Editing a minibinder against a putative bacterial nucleic acid-binding protein

The target is a putative nucleic acid-binding protein from bacteria, possibly one domain of it: MNIIVDTSIVLAVALEEPEKTAIVEHTSGADISAPEVLTFEIGNALSAMCRRRQLSPEQVLAVHTVTQQIPIRLLSIDITGALNIALKFNIYAYDAYFLECAHTHGHPLMTLDRRMREVAAEMGIEVLE

The starting design is a 64-residue minibinder: SREEKEEGARNIARYFGISEEDIEAGLVANGDADASFAVLKERNPGIEDFYLRLLVNVYFLIMR

A model of the two together, with the target as the first chain:
Amino acid sequence: MNIIVDTSIVLAVALEEPEKTAIVEHTSGADISAPEVLTFEIGNALSAMCRRRQLSPEQVLAVHTVTQQIPIRLLSIDITGALNIALKFNIYAYDAYFLECAHTHGHPLMTLDRRMREVAAEMGIEVLE
Amino acid sequence: SREEKEEGARNIARYFGISEEDIEAGLVANGDADASFAVLKERNPGIEDFYLRLLVNVYFLIMR
Repeated sequence: MNIIVDTSIVLAVALEEPEKTAIVEHTSGADISAPEVLTFEIGNALSAMCRRRQLSPEQVLAVHTVTQQIPIRLLSIDITGALNIALKFNIYAYDAYFLECAHTHGHPLMTLDRRMREVAAEMGIEVLE
Repeated sequence: SREEKEEGARNIARYFGISEEDIEAGLVANGDADASFAVLKERNPGIEDFYLRLLVNVYFLIMR
């Protein structure tokens, strides 16, 4: 079984968010995949947390280094298809990249983002809890 | 492969300067994240909780 995860899933585990235990349990025995942009989006999220003083610069670099060791299969995406999703549902392109990835590869999506879960359901993408 | 997962997990511990002996006692020997954290903290009191928690959380995600 292959599961598409977004940045919120990776960081929830790394930063000990309340959803950590459920994420580990529900991904057990599954292969984790994501669009290639995942690594850039993790970087953006960590940088934003540092600017908000939620993480120190040292902590940012540690989280980046450690999350790079997670075996995630990086998948190419159809950017035109993703832009069509973003325009249709009035969402940011970065969210649409993950939705397009899940839709094109026929894999369920796991995300903590409420809006992404709503759009996935409308697209007929299976959303994992 | 399991060998690749185990190598990745050990690389994380080495990044924090955790010895192979402590990896074995804390991570490999325990199937529970809280137990692993407790053992690693006892053996490495100079490492801040944030980094030990980060290590343990990602280790158990990798090895799930």

The target site is mostly helical. It includes nonpolar V13, A14, L15, L55, A62, V63, V66 and I70, charged E16 and K20, and polar T27, S28, Q59 and Q69. The binder meets it mainly with helices 1 and 4. Edits always refer to the binder. All structures and outcomes here are computed predictions, not laboratory measurements.

Round 1. Problem: Binder R64, in the terminal loop, hydrogen-bonds with target T27, S28 and A30 and packs against I32. What does R64S do? Solution: The variant ranks about level with the start, which is retained. Serine only rests against target S28, so the arginine's hydrogen bonds appear to add little, perhaps because a chain end is mobile.

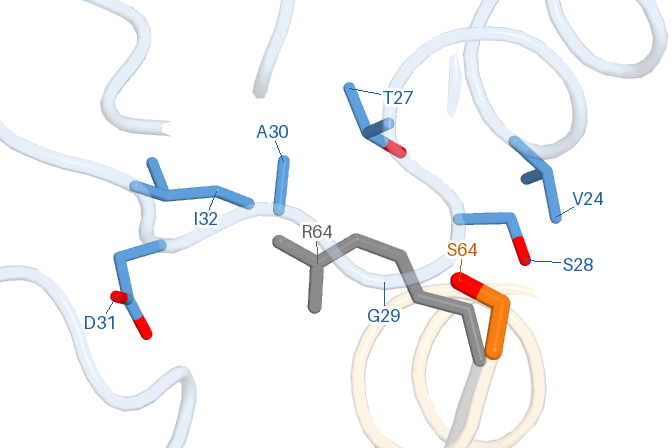
R64S near target T27, S28, A30 and I32, with the old side chain gray, the new one orange and target residues blue. Dashes in these pictures mark polar contacts in a single prediction; the text counts only contacts that most of the models share.

Round 2. Problem: Binder F50, in helix 4, lies against target L15, L55, Q59 and V63. How does F50G fare? Solution: It scores far below the start and is dropped. No reliable complex emerges. Glycine probably leaves this largely nonpolar pocket empty and may also loosen the helix.

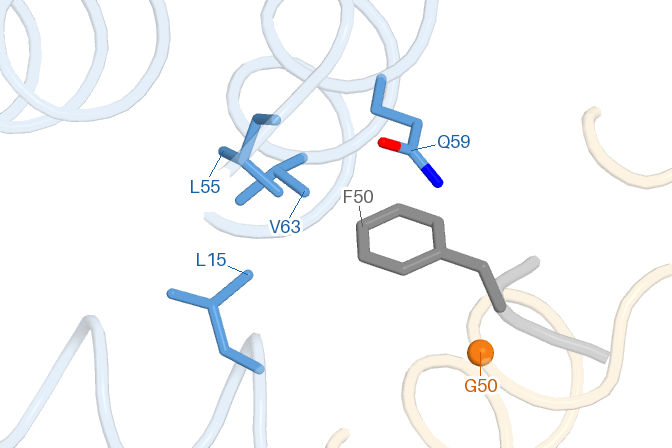
F50G with target L15, L55, Q59 and V63.

Round 3. Problem: Binder G8 grazes target Q69, Y15 packs against A62 and T65, R53 forms a salt bridge with E16, and L54 contacts A14, A62, V63 and V66. What follows from G8S+Y15E+R53K+L54A? Solution: The set is predicted to impair binding and is discarded. Binder S8 still grazes its partner, E15 retains target T65 and K53 keeps the bridge, but A54 hardly reaches target A14 and V66. Lost nonpolar packing is a plausible cause, though no edit is isolated.

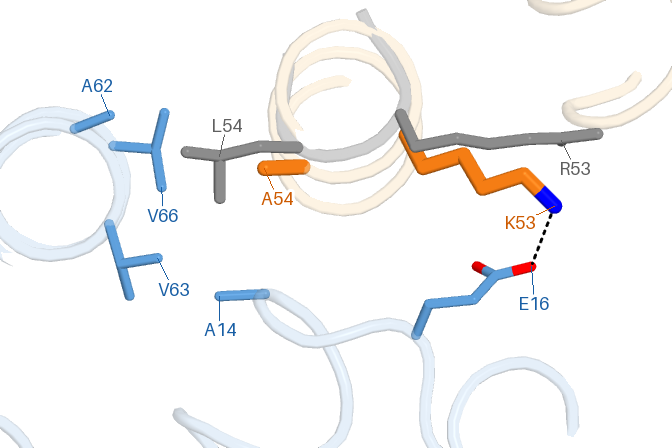
L54A and R53K with target A14, E16, A62, V63 and V66.

Round 4. Problem: Binder F16, in helix 1, touches target A62 and V66, while F50 and L54 cover the patch around V63 and R53 pairs with E16. What about F16Y+F50Y+R53D+L54K? Solution: The combination is computed to be strongly unfavorable and is set aside. Its placement on the target is uncertain. Hydroxyls and a charge on nonpolar surfaces could be responsible, as could an acid facing target E16.

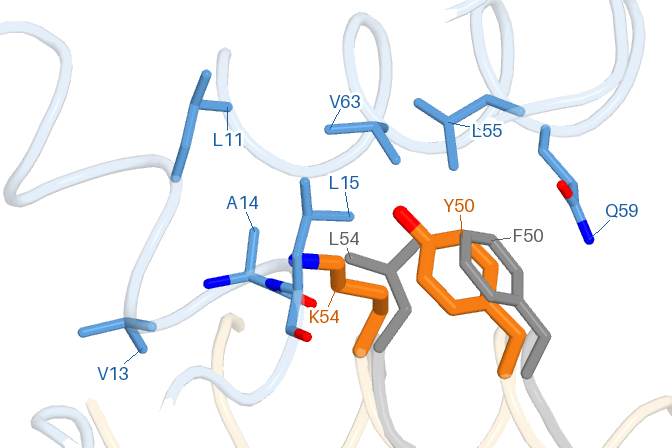
F50Y and L54K, overlaid on the earlier design's pose, with target A14, L15, L55, Q59 and V63.

Round 5. Problem: Binder R53, in helix 4, makes a salt bridge with target E16. What does R53K do alone? Solution: Predicted binding is essentially unchanged, and the start stays. Lysine keeps the positive charge but only brushes target E16, suggesting that a firm bridge is dispensable and that this edit contributes little to the loss in round 3.

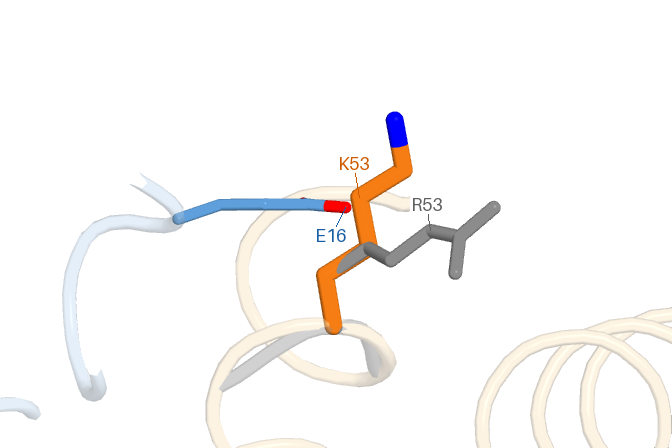
R53K with target E16.

Round 6. Problem: Binder A9, in helix 1, has no consistent contact with the target. What is the effect of A9M? Solution: The edit is expected to enhance affinity and is carried forward in the best design so far. Methionine makes no stable contact either. Elsewhere, binder N57 gains packing with target E16, and binder I62 loses target Q69. These shifts do not clearly explain the gain.

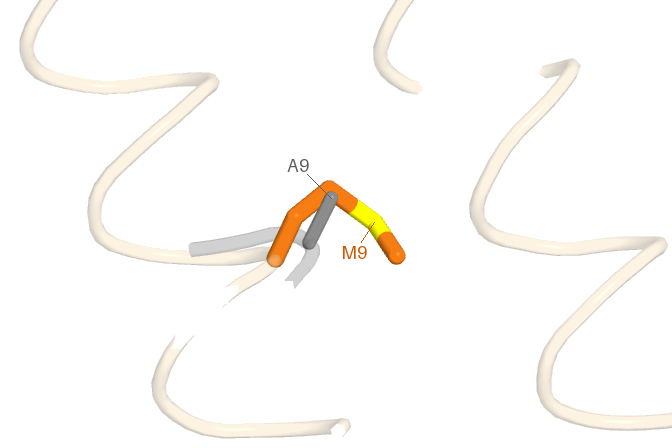
A9M, with no target residue near enough to be drawn.

Round 7. Problem: Binder G8 and F60 skim target Q69 and V24 respectively, L61 packs against V13 and I70, and R64 bonds to the stretch around T27. How does G8A+F60M+L61T+R64W compare? Solution: It ranks much worse than the best design so far and is dropped. Binder A8 packs against target Q69, but M60 and W64 make only glancing contacts and T61 loses target I70. Binder N57 also loses its hold on target V13. A smaller, more polar residue at 61 may contribute, though the edits cannot be separated.

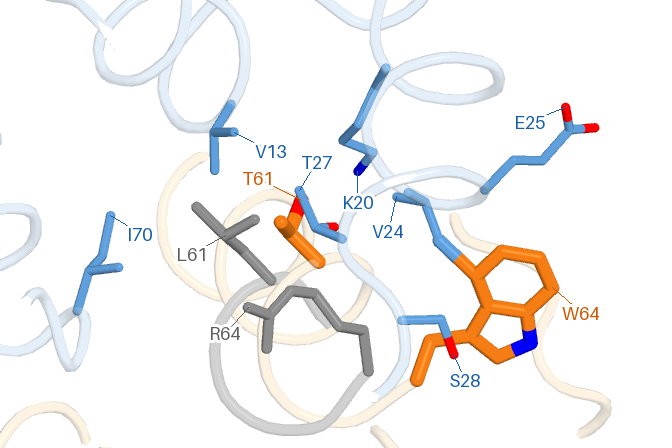
R64W and L61T with target V13, V24, T27, S28 and I70.

Round 8. Problem: Binder Y15 touches target A62 and T65, L54 sits between A14 and V66, and R64 bonds with T27. Binder D34, in helix 3, has no lasting contact. What does Y15K+D34E+L54A+R64A bring? Solution: A large drop in affinity is predicted, so the set is not kept. Binder K15 leaves the interface, A54 barely reaches it and A64 rests on target S28. Binder E34 bridges to target K20 but approaches the like-charged E16. As in round 3, thinner packing at binder positions 54 and 15 is a reasonable suspect.

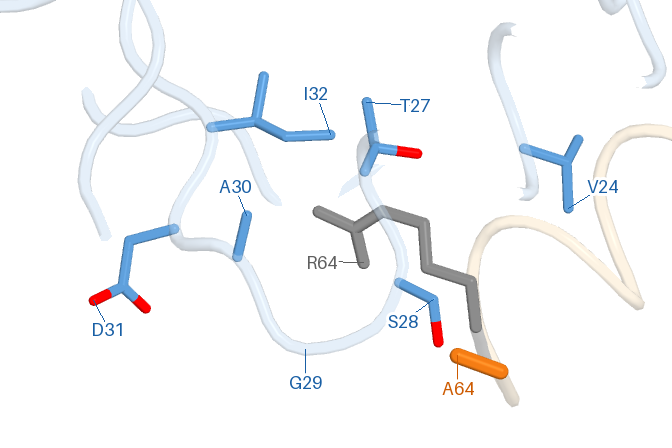
R64A with target T27, S28, G29, A30 and I32.

Round 9. Problem: Binder F50 occupies the pocket formed by target L15, L55, Q59 and V63. How does F50M perform? Solution: The variant scores far below the best design so far and is discarded. Methionine retains only target Q59, and nearby binder Y51 and L54 lose target E58 and A62 respectively. Nonpolar character alone seems insufficient, so the pocket probably suits the flat, rigid phenyl ring.

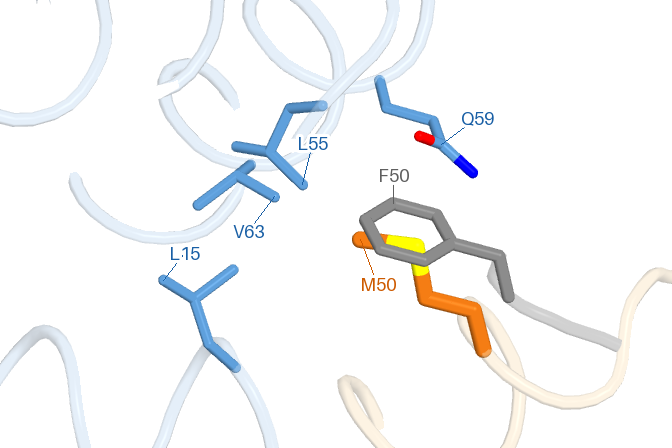
F50M with target L15, L55, Q59 and V63.

Round 10. Problem: Binder N57, in helix 4, hydrogen-bonds to the backbone of target V13 and to E16 and K20. What happens with N57D? Solution: This edit is computed to be highly unfavorable and is dropped. Aspartate forms a salt bridge with target K20, but loses the backbone bond and brings negative charge close to E16. The likely lesson is that this spot needs the amide's ability to donate hydrogen bonds as well as accept them.

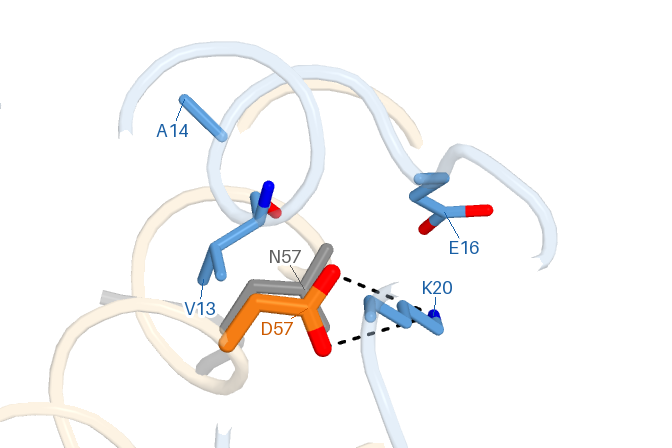
N57D with target V13, A14, E16 and K20.

Round 11. Problem: Binder Y15, Y51 and L54 all touch target A62, Y51 also meets E58 and Q59, and N57 bonds to V13, E16 and K20. How does Y15S+Y51S+L54M+N57K rank? Solution: It ranks far worse and goes no further. The binder has no dependable modelled position. Removing aromatic surface and placing a lysine near target K20 are both possible causes.

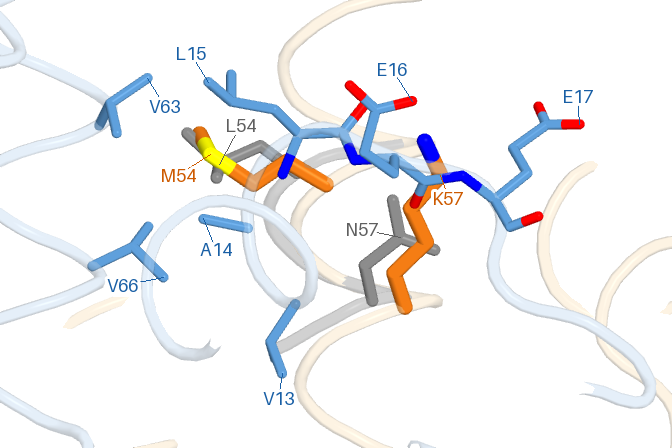
N57K and L54M with target V13, A14, E16, V63 and V66.

Round 12. Problem: Binder A33 grazes target K20, Y51 packs against E58, Q59 and A62, N57 bonds around V13, and I62 touches I70 and P71. What comes of A33V+Y51W+N57H+I62V? Solution: The edits are expected to reduce affinity sharply and are not adopted. Without a trustworthy complex, the cause is unclear. Larger side chains at binder positions 51 and 57 might fit poorly.

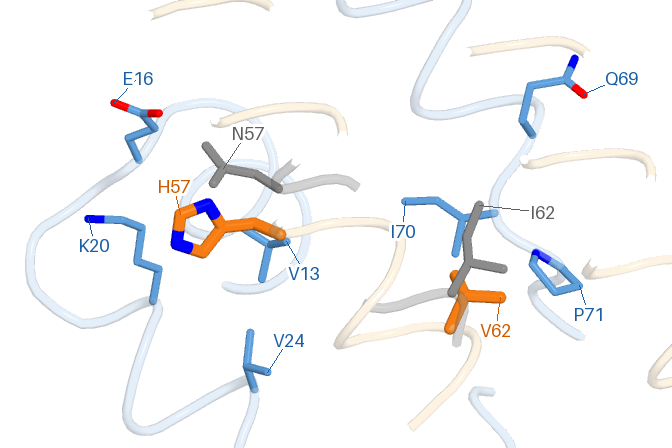
N57H and I62V with target V13, E16, K20, I70 and P71.

Round 13. Problem: Binder Y15 touches target A62 and T65, R53 lies against E16, L61 packs against V13 and I70, and R64 bonds around T27. What does Y15L+R53K+L61W+R64S do? Solution: The set is predicted to improve binding, and all its edits join A9M in the best design so far. Binder W61 reaches target I9, V10, V13, V24, I32 and I70 and hydrogen-bonds to T27. Binder K53 bridges to target E16, L15 grazes target T65 and S64 rests on target S28, while N57 loses its backbone bond to target V13. The large indole filling a nonpolar hollow is the likeliest explanation, since R53K and R64S each changed little in the start, but L61W is never tested alone.

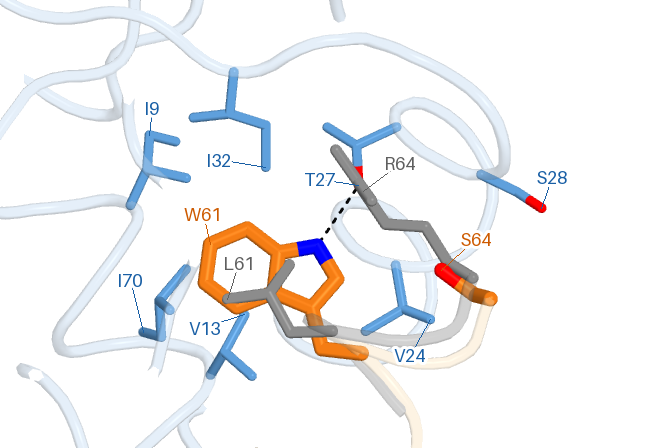
L61W and R64S with target I9, V13, V24, T27, S28, I32 and I70.

Round 14. Problem: Binder E48, in a loop, brushes target Q59, Y51 packs against E58, Q59 and A62, K53 pairs with E16, and N57 bonds to K20. How does E48I+Y51F+K53Q+N57A fare? Solution: It scores well below the best design so far, a large loss, and is dropped. No convincing binding arrangement is predicted. Every edit removes a charge or polar group, and together they may strip away too much polar matching.

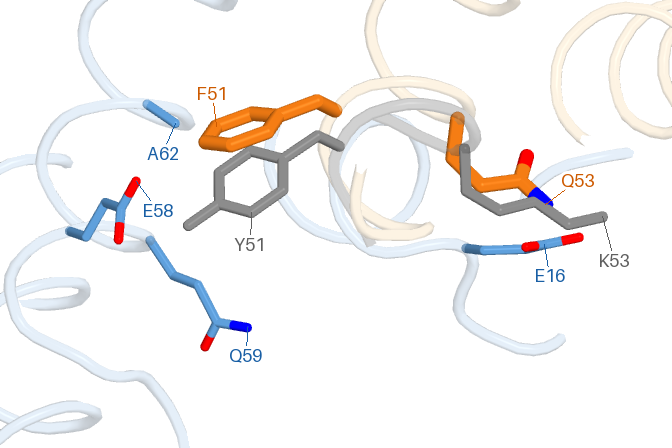
Y51F and K53Q, overlaid on the earlier design's pose, with target E16, E58, Q59 and A62.

Round 15. Problem: Binder F16 contacts target A62 and V66, Y51 lies along E58, Q59 and A62, and S64 touches S28. Binder E24, in helix 2, makes no regular contact. What about F16I+E24D+Y51K+S64R? Solution: The result is computed to be very unfavorable, and the set is discarded. Binder I16 only skims target V66, and K51 keeps just A62. Binder D24 stays out of contact, and R64 makes a backbone bond to target S28. Losing the aromatic rings around target A62 probably matters most.

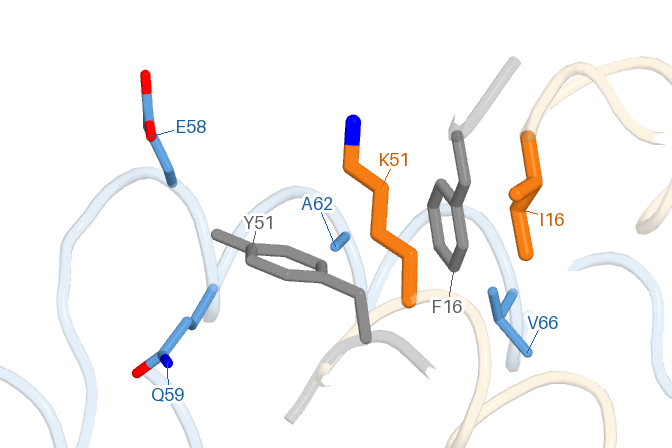
Y51K and F16I with target E58, Q59, A62 and V66.

Round 16. Problem: Binder F16 packs against target A62 and V66, K53 pairs with E16, N57 bonds to K20, and I62 covers Q69, I70 and P71. What is the outcome of F16Y+K53R+N57L+I62N? Solution: These edits are predicted to impair binding severely and are left behind. The modelled complex is unreliable. A nonpolar side chain at binder position 57 and polar groups at 16 and 62 may each mismatch their surroundings.

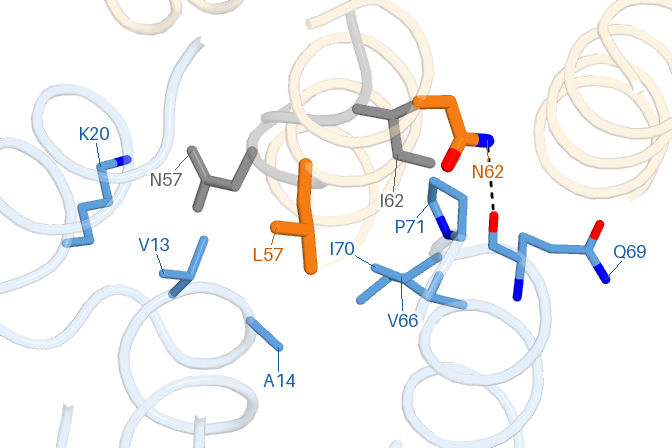
N57L and I62N with target V13, K20, Q69, I70 and P71.

Round 17. Problem: Binder D34 now sits near the like-charged target E16. What does D34E do? Solution: The ranking hardly moves, and D34 is retained. Glutamate makes no persistent target contact, which suggests that the nearby charges cost little.

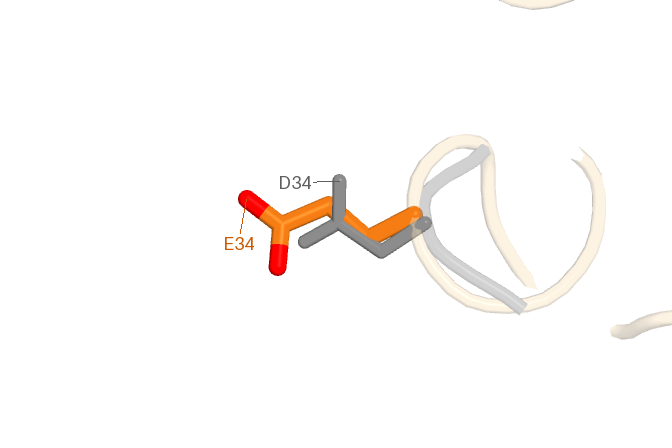
D34E, with no target residue within drawing range.

Round 18. Problem: Binder K5 touches target P71, I12 packs against T65, V66 and Q69, F50 sits by L15 and L55, and L54 lies between A14 and V66. How does K5E+I12N+F50Y+L54M compare? Solution: Affinity is expected to fall steeply, so the set is not kept. Binder E5 and M54 preserve the earlier contacts, but N12 loses target T65 and Y50 holds only Q59. The tyrosine hydroxyl may keep the ring out of its pocket, although the other edits could share the cost.

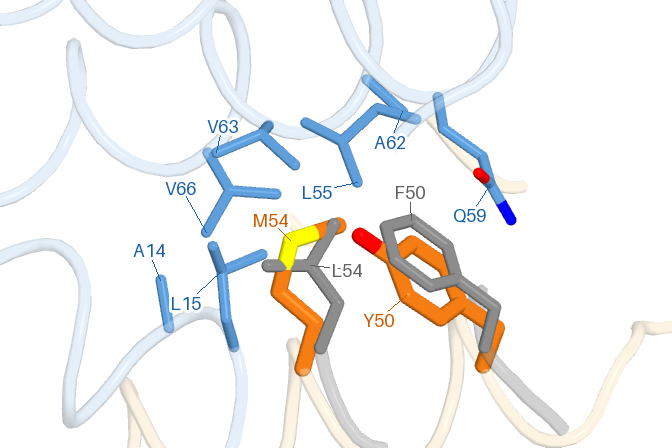
L54M and F50Y with target A14, L15, L55, Q59, V63 and V66.

Round 19. Problem: Binder F16 rests on target A62 and V66. What is the effect of F16V? Solution: The variant ranks far worse and is dropped. Valine makes no sustained contact, and binder M9 and I12 lose target Q69 and T65 respectively. Like isoleucine in round 15, this shorter, branched side chain seems unable to span the gap that phenylalanine fills.

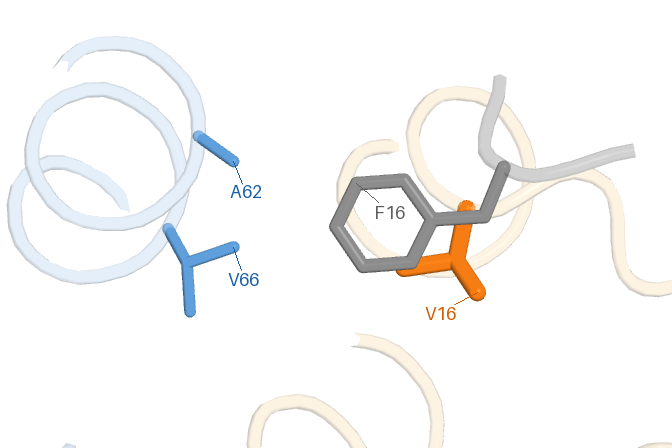
F16V with target A62 and V66.

The best design overall comes from round 13. It carries A9M+Y15L+R53K+L61W+R64S, ranks better than the start and has a confidently predicted interface. Its sequence is: SREEKEEGMRNIARLFGISEEDIEAGLVANGDADASFAVLKERNPGIEDFYLKLLVNVYFWIMS

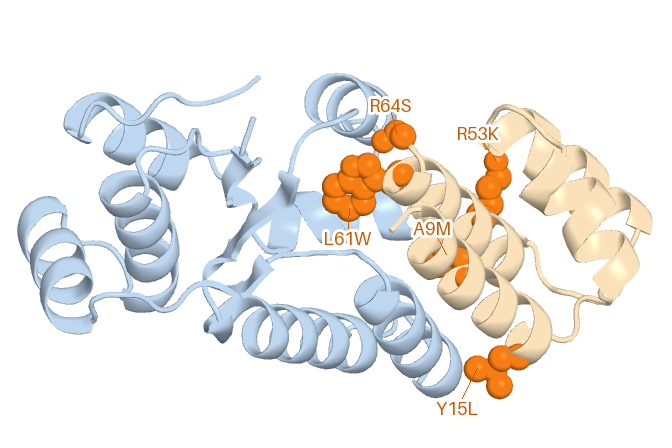
The whole final complex, with the target pale blue, the binder pale orange and the side chains that differ from the start shown as orange spheres.

For this target, the predictions favor broad nonpolar packing by binder helices 4 and 1, with carefully matched polar groups alongside. Single edits give the clearest support to binder F50 in the pocket by target L15 and L55, binder F16 over target A62 and V66, and the neutral amide of binder N57 beside target E16 and K20. They also favor binder M9, for unclear reasons.

Combined edits suggest keeping tryptophan at binder position 61 for the hollow around target V13, V24 and I32, a substantial nonpolar side chain at 54, and tyrosine at 51. Binder I12, V58 and I62 complete the modelled packing along target V66 and I70. There is more latitude at binder position 53 (arginine or lysine), 64 (arginine or serine) and 34 (either acid). The predictions argue against shrinking the phenylalanines or adding hydroxyls to them, putting polar groups on the nonpolar patches, and trading the amide at binder position 57 for an acid, even one that gains a salt bridge.